# Tuning a minibinder against an IPExxxVDY family protein

The target is an IPExxxVDY family protein from Hymenobacter.

Target sequence: MTPAFPLFCLHKVKEPYVYLVEEAQDLSHYTLAGYYNSQRHPELYFDATGRKFGCKLKLKRSFGKWQKLVSYFYWGRISVESHWYSIGLYSLAELKEQVALCIVADDDILTQFIEAEHLLSLVEQARHFEDLYMVLSGAIYNSEDDDSIEI

Starting binder: MEGYVERFERDAFEAAREEYQRNGGSLSRRSMRRIVLKQAQHFAFEAAYVAGSPAEWRRFKRLIRQATRALMRLVRRLFVR

The two are predicted to dock like this:
Amino acid sequence: MTPAFPLFCLHKVKEPYVYLVEEAQDLSHYTLAGYYNSQRHPELYFDATGRKFGCKLKLKRSFGKWQKLVSYFYWGRISVESHWYSIGLYSLAELKEQVALCIVADDDILTQFIEAEHLLSLVEQARHFEDLYMVLSGAIYNSEDDDSIEI
Amino acid sequence: MEGYVERFERDAFEAAREEYQRNGGSLSRRSMRRIVLKQAQHFAFEAAYVAGSPAEWRRFKRLIRQATRALMRLVRRLFVR
């Protein structure tokens, strides 16, 4: 069973945070630290059809010596596979609440181009998954084609 | 920490350059923005696992934001018409 993309990926490893996953390729590469630590603090994935998923990452290949090399010299990324498992269903209200917590906690990425209070208002107004996804996608990617002030 | 942000810059620049080449030497401003900010989002997300504290994670996010602005200016100058 695999989720229906796009996804909201949520974690609270340090603080609440939401990551938008447009396609499976977006989850195909991690740093070694990211790979190992995600196994201890799994994320929740909210799919387009109201289902919640967990994801277990698997290495595409063994890398004992590679692991040391990557850790020692650089933030190299490794290829992983996503192995999904169902956790159940969610309501739009639940997702909105979690996204709102992420906006309040964020100081630079979600609110880079839009004020937190304005973004929270747009989240409140979203009527379904697609609305909510477009609201966050617009905030993150600065969907307005104007960077005269943002540069 | 600086190495992490430097890796973000390299990966994001490479992604933009690859798209430029794939399009026969063309990259729209919208495509450039989407490519760079998508990388920034992922690196900020993963930084939660790399950072040792909430304060360090917020600093990673700030550094990524700063690097994003500089990188977008460079990519725009080099690849965007």
């Amino acid at each position: 069973m695999t989720p229906a993309f796009p996804l909201f990926c949520l974690h609270k490893v340090k603080e609440p945070y939401v990551y938008l996953v447009e396609e499976a390729q977006d989850l195909s590469h991690y740093t070694l630290a990211g790979y190992y630590n995600s196994q201890r603090h799994p994320e929740l994935y909210f799919d387009a059809t109201g289902r919640k998923f967990g994801c277990k990452l698997k290495l595409k290949r063994s890398f004992g010596k590679w692991q040391k090399l990557v850790s020692y010299f650089y933030w190299g990324r490794i290829s992983v596979e996503s192995h999904w498992y169902s956790i159940g269903l969610y309501s739009l209200a639940e997702l909105k609440e979690q996204v709102a917590l992420c906006i309040v906690a964020d100081d630079d990425i979600l609110t880079q181009f839009i004020e937190a209070e304005h973004l929270l208002s747009l989240v409140e107004q979203a009527r379904h998954f697609e609305d909510l996804y477009m609201v966050l996608s617009g905030a993150i990617y600065n969907s307005e084609d104007d960077d005269s002030i943002e540069i | 920490m600086e190495g992490y942000v430097e890796r973000f810059e390299r990966d994001a620049f490479e992604a933009a350059r690859e798209e430029y080449q794939r399009n026969g030497g063309s990259l729209s401003r919208r495509s450039m923005r989407r490519i760079v900010l998508k990388q920034a989002q992922h690196f900020a997300f993963e930084a939660a696992y790399v950072a040792g504290s909430p304060a360090e994670w917020r600093r990673f996010k700030r550094l990524i934001r700063q690097a994003t602005r500089a990188l977008m200016r460079l990519v725009r100058r080099l690849f965007v018409r």

All structures and outcomes here are computed predictions, so real binding may differ.

## The target's tail and Trp75

The first design is R29K+R69E. Binder Arg29, on helix 2, forms salt bridges with target Asp145 and Asp147, while Arg69, on helix 3, hydrogen-bonds to target Ile151's backbone. Per the model, the pair probably leaves affinity about unchanged, so the starting binder remains the current lead. Lys29 finds no lasting partner and Glu69 only grazes target Gln112, suggesting the old contacts are dispensable.

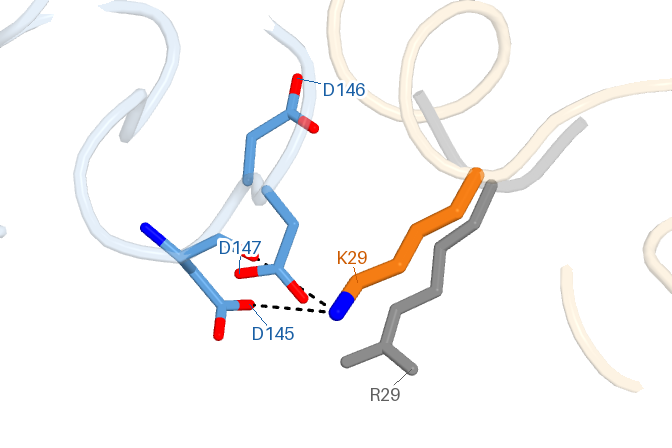
R29K near target Asp145, Asp146 and Asp147, with the old side chain gray, the new one orange and target residues blue. Throughout, dashed lines are the polar contacts of just the one model drawn; only those that persist from model to model count as bonds in the text.

S31A+V50I changes two helix 2 residues: Ser31, which has no stable target contact, and Val50, which rests against target Trp75. This variant is predicted to enhance affinity and becomes the current lead. Ala31 still has no partner, and Ile50 stays on Trp75. Isoleucine may cover the ring better, or alanine may stabilize the helix.

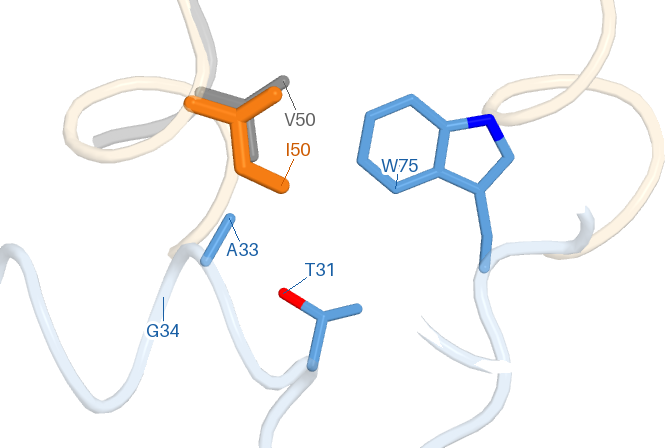
V50I beside target Thr31, Ala33, Gly34 and Trp75.

Y4W enlarges a helix 1 residue that also leans on target Trp75. Binding is expected to decrease relative to the current lead. Trp4 keeps that contact and reaches target Thr31, but binder Tyr49 loses contacts with target Asn37 and Glu43. The bigger ring may shift how the binder sits.

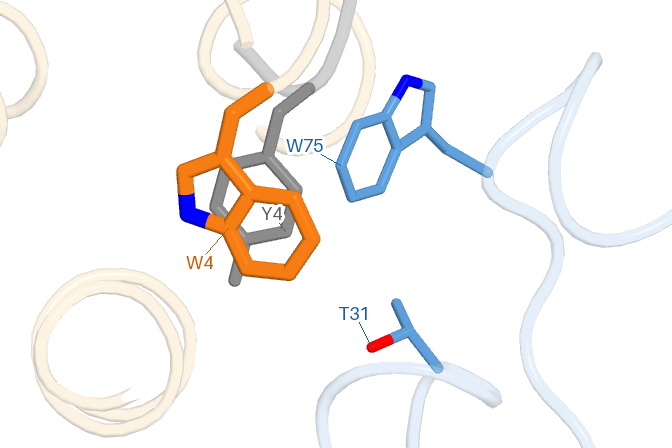
Y4W beside target Thr31 and Trp75.

## The central contacts and their flanks

In L37M+W57Y, helix 2's Leu37 starts against target Tyr141, and helix 3's Trp57 against target Lys14, Glu15 and Tyr17. Following these mutations, the binder is predicted to bind more strongly, and both are kept. Met37 adds target Ile140, while Tyr57 trades Tyr17 for target His11. Flexible methionine may fit the hydrophobic patch better, though either mutation could be responsible.

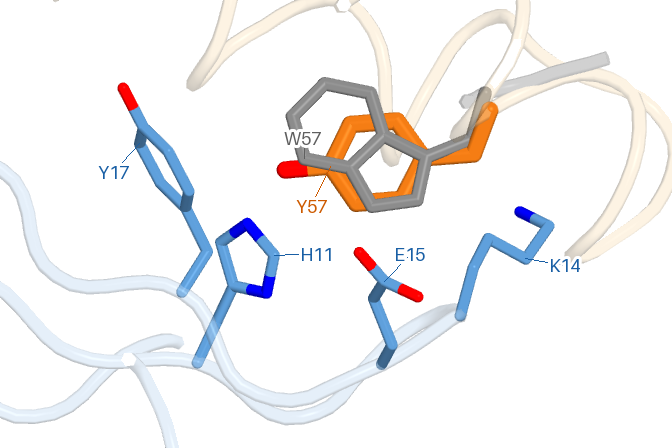
W57Y among target His11, Lys14, Glu15 and Tyr17.

Next comes R29L+R69E. In the current lead, Arg29 brushes target Asp146, while Arg69 engages target Gln112 and Phe113 and pairs with Asp147. The predicted consequence is roughly preserved binding, and neither mutation is kept. Leu29 has no lasting contact and Glu69 just reaches Gln112. Even a well-connected arginine can apparently add little, perhaps because water competes for its partners.

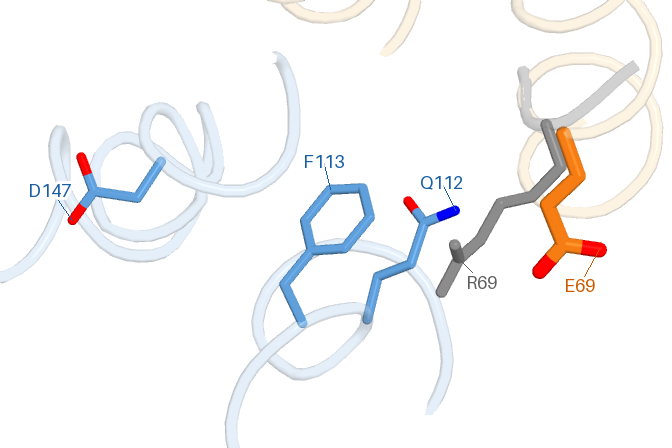
R69E near target Gln112, Phe113 and Asp147.

H42R replaces a helix 2 histidine that hydrogen-bonds to target Tyr19 and the backbones of Asp26 and His29, and touches Tyr30. All told, the variant binds more strongly in the model and becomes the current lead. Arg42 keeps the backbone bonds and lies against Tyr19, despite approaching the target's positive Arg77. Arginine may be a better donor to those backbone oxygens. New contacts from binder Met1 and Glu2 to target Phe73 and Trp75 could also help.

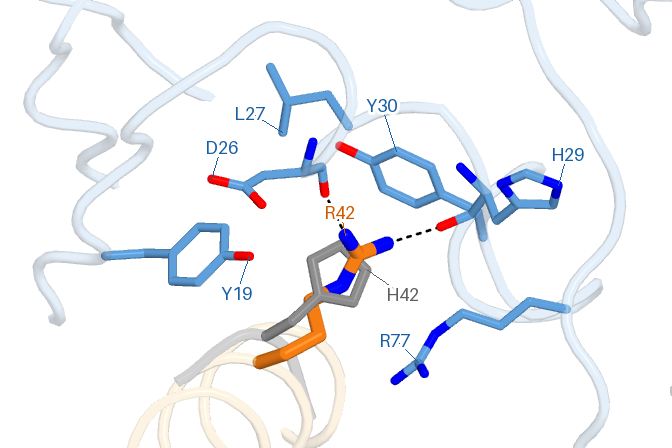
H42R among target Tyr19, Asp26, His29, Tyr30 and Arg77.

Q41R+F45I alters the same helix. Gln41 hydrogen-bonds to target Tyr17 and touches Tyr19 and Ile140, while Phe45 nestles among target Cys9, His11, Tyr19, Tyr30 and Glu43. Per the model, the pair probably lowers affinity sharply. The binder cannot be placed reliably, so its new contacts are unknown. Removing the ring could leave a cavity, and arginine could crowd its neighbors.

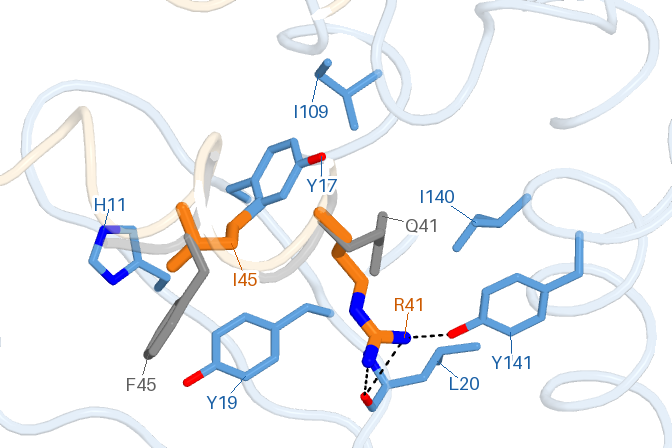
Q41R+F45I, with target residues including His11, Tyr17, Tyr19 and Ile140.

A44W puts a large ring where helix 2's alanine meets target Tyr17 and Ile109. The prediction classes it as affinity-lowering. Trp44 touches the same residues, while binder Arg42 shifts from target Tyr19 to Tyr30, and binder Met1 and Glu2 lose contacts. There may be too little room for the added bulk.

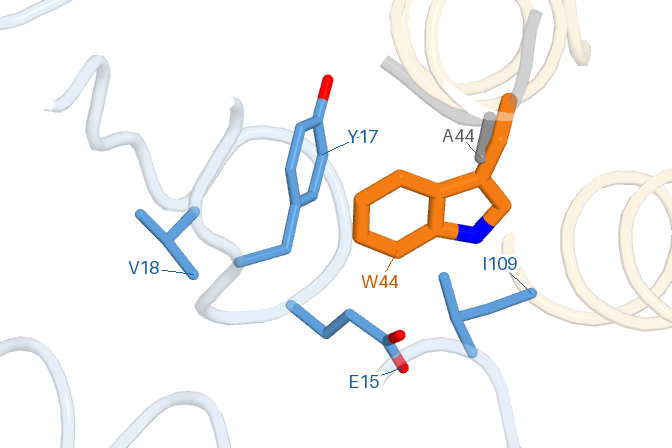
A44W beside target Glu15, Tyr17, Val18 and Ile109.

## Around target Arg77 and along binder helix 3

In F43Y+T68H, helix 2's Phe43 starts against target Arg77, and helix 3's Thr68 skims target Gln112. With both changed, binding is expected to fall far below the current lead's. Tyr43 stays on Arg77 and His68 hydrogen-bonds to Gln112, while binder Gln41 switches its hydrogen bond from target Tyr17 to Tyr141. The contacts do not readily explain so large a drop.

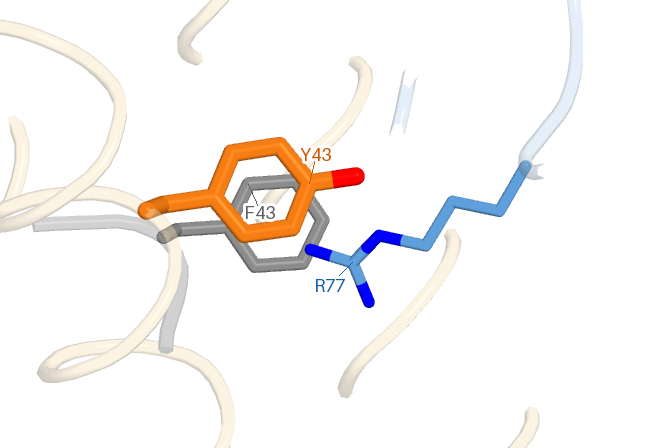
F43Y beside target Arg77.

R58Y replaces a helix 3 arginine that forms a salt bridge with target Glu15. Following this mutation, modelled binding is weaker. Tyr58 still touches Glu15 and hydrogen-bonds to it, but a neutral side chain is probably a poor substitute for the charge pairing.

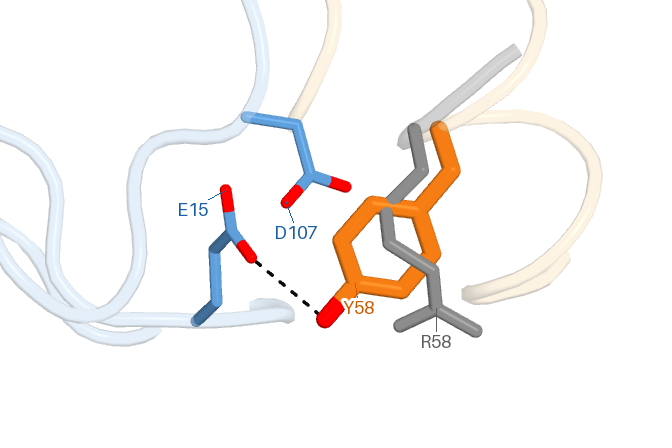
R58Y near target Glu15 and Asp107.

Y4N+R73W changes both ends of the binder, where Tyr4 rests on target Trp75 and Arg73 on target Ile151. The predicted consequence is greatly weakened binding. Asn4 hardly reaches Trp75, Trp73 has no stable partner, and binder Glu2 and Arg7 lose hydrogen bonds to the Trp75 loop. Lost aromatic packing is a plausible cause, though this design cannot separate the mutations.

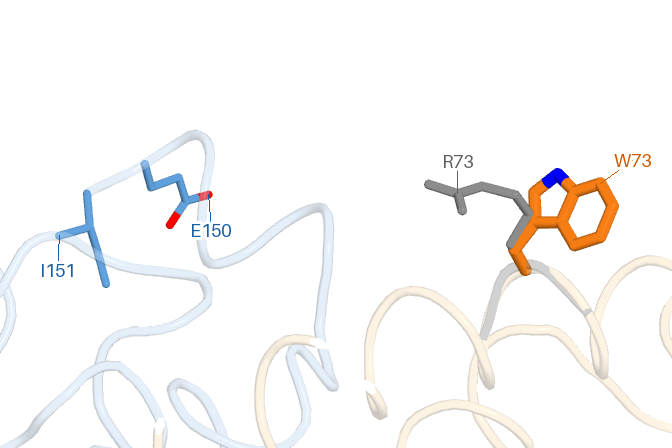
R73W near target Glu150 and Ile151.

F43E swaps the binder ring lying against target Arg77 for an acid. All told, the variant is predicted to bind more weakly. The new glutamate forms a salt bridge with Arg77, but binder Met1, Glu2 and Tyr4 lose contacts with target Phe73 and Trp75. The charge pair may not repay the loss of the ring's packing.

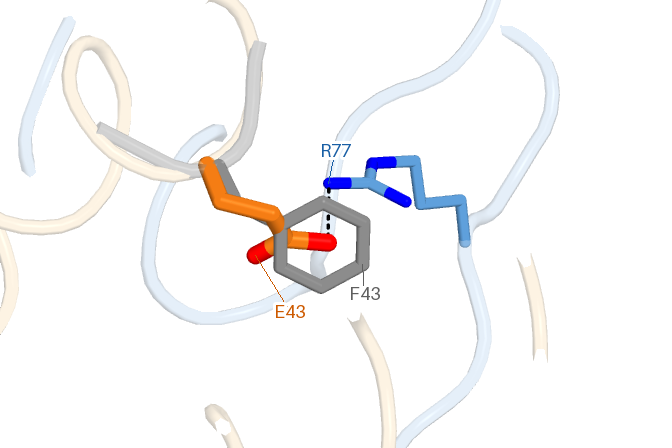
F43E beside target Arg77.

E46K reverses a charge on helix 2, where Glu46 pairs with target Arg77, hydrogen-bonds to Thr31 and touches Tyr30. Per the model, it probably causes a large loss of affinity. Lys46 retains only the Tyr30 contact. Lysine cannot accept hydrogen bonds as glutamate does, and Arg77 likely repels it.

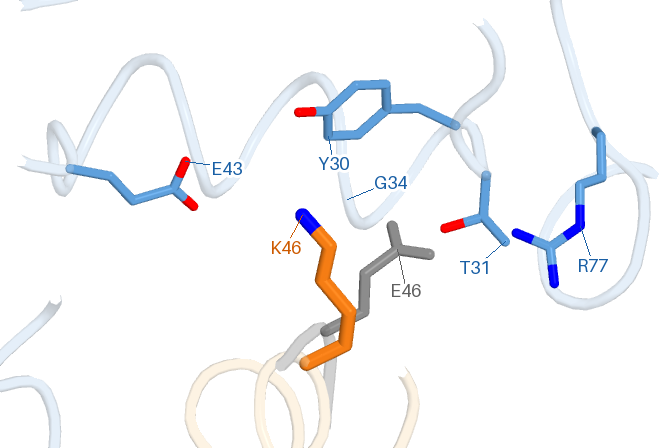
E46K among target Tyr30, Thr31, Gly34, Glu43 and Arg77.

R73E reverses a charge on helix 3, where Arg73 touches target Ile151. The prediction classes it as roughly affinity-preserving, and the current lead stays. Glu73 makes no lasting contact, so the Ile151 packing seems expendable. That casts suspicion on Y4N in the earlier pair, although Trp73 could carry its own cost.

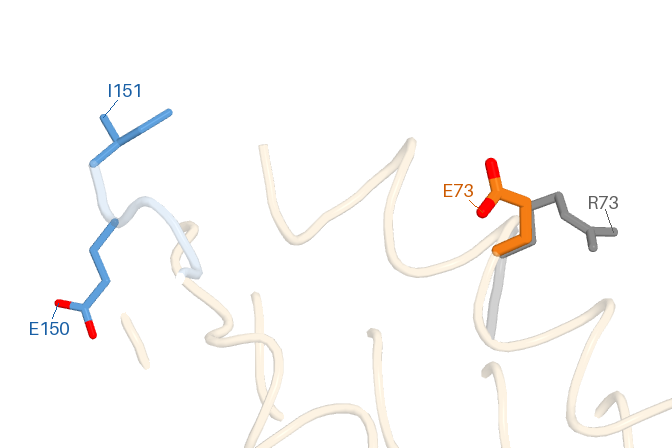
R73E near target Glu150 and Ile151.

P54A+K61N also alters helix 3. Pro54 sits against target Lys14, while Lys61 bridges target Glu15 and Asp106 and lies along Tyr17 and Ile109. With both replaced, binding is expected to decrease steeply. Ala54 only grazes Lys14, and Asn61 keeps just Ile109. The lost salt bridges may be to blame, but so may the missing proline.

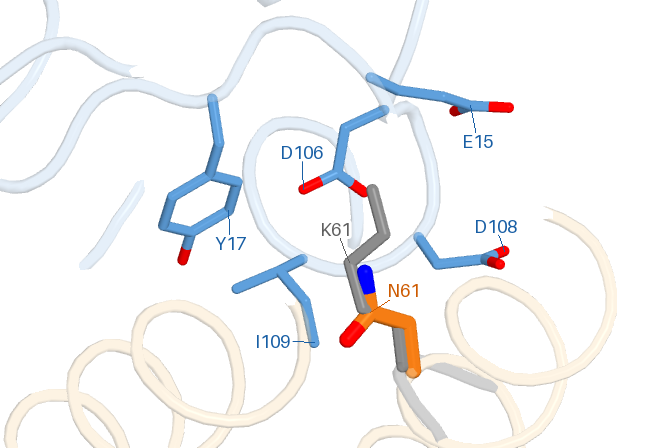
K61N among target Glu15, Tyr17, Asp106, Asp108 and Ile109.

## Basic residues on helix 2

R29K alone shortens binder Arg29, which now rests against target Asp146. Following this mutation, predicted binding is about as strong as before, and the current lead is unchanged. Lys29 merely brushes target Asp145 and Asp147, consistent with a position that contributes little.

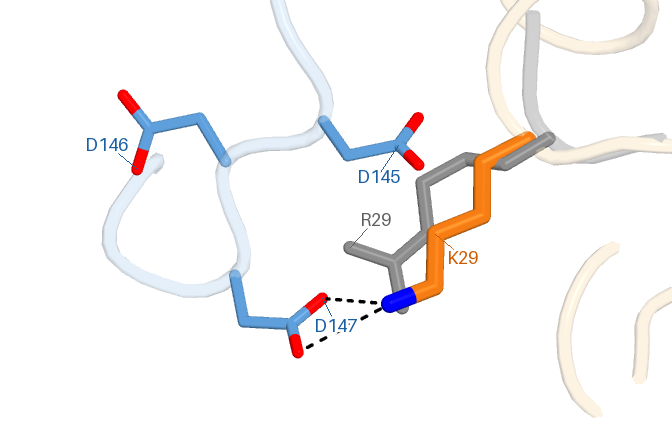
R29K near target Asp145, Asp146 and Asp147.

Q39H+R42H changes binder Gln39, which has no stable partner, and reverts Arg42, which touches target Tyr19 and bonds to the Asp26 and His29 backbones. The predicted consequence is weakened binding. His39 skims target Arg77, while His42 hydrogen-bonds to Tyr19, Arg77 and the His29 backbone but misses Asp26. This fits the earlier preference for arginine, though His39 may contribute.

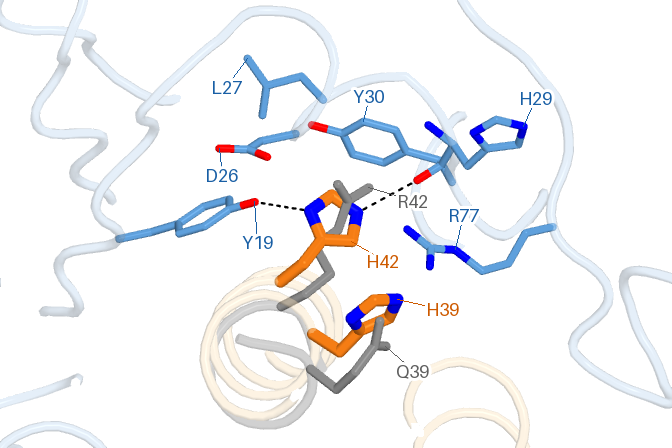
Q39H+R42H among target Tyr19, Asp26, His29, Tyr30 and Arg77.

## The whole interface

The best design carries S31A+L37M+H42R+V50I+W57Y. It is predicted to bind far better than the starting binder, with a confidently modelled interface.

Final binder: MEGYVERFERDAFEAAREEYQRNGGSLSRRAMRRIVMKQAQRFAFEAAYIAGSPAEYRRFKRLIRQATRALMRLVRRLFVR

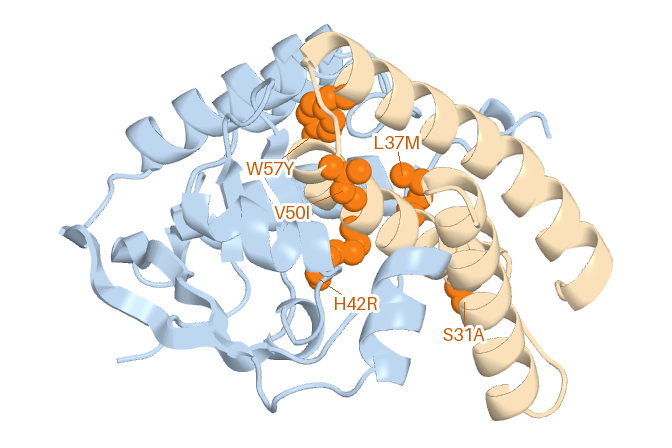
The final complex, with the target pale blue, the binder pale orange and mutated side chains as orange spheres.

The predictions favor a binder anchored by helix 2. That means arginine at 42 for the target's Asp26 and His29 backbones, an acid at 46 for Thr31 and Arg77, phenylalanine at 43 against Arg77, and a small residue at 44. Binder Gln41 and Phe45, changed only together, are best kept. Hydrophobic Met37 and Ile50 and aromatic Tyr57 belong to favorable pairs, though their individual contributions are unresolved.

On the flanks, the model favors tyrosine at binder position 4 against target Trp75, and positive charges at 58 and probably 61 facing the acidic patch of target Glu15 and Asp106. Binder positions 29, 69 and 73 can give up their contacts at little predicted cost. The changes to avoid are added bulk at 4 or 44, an acid at 43, a positive charge at 46, and loss of the helix 3 salt bridges to that acidic patch.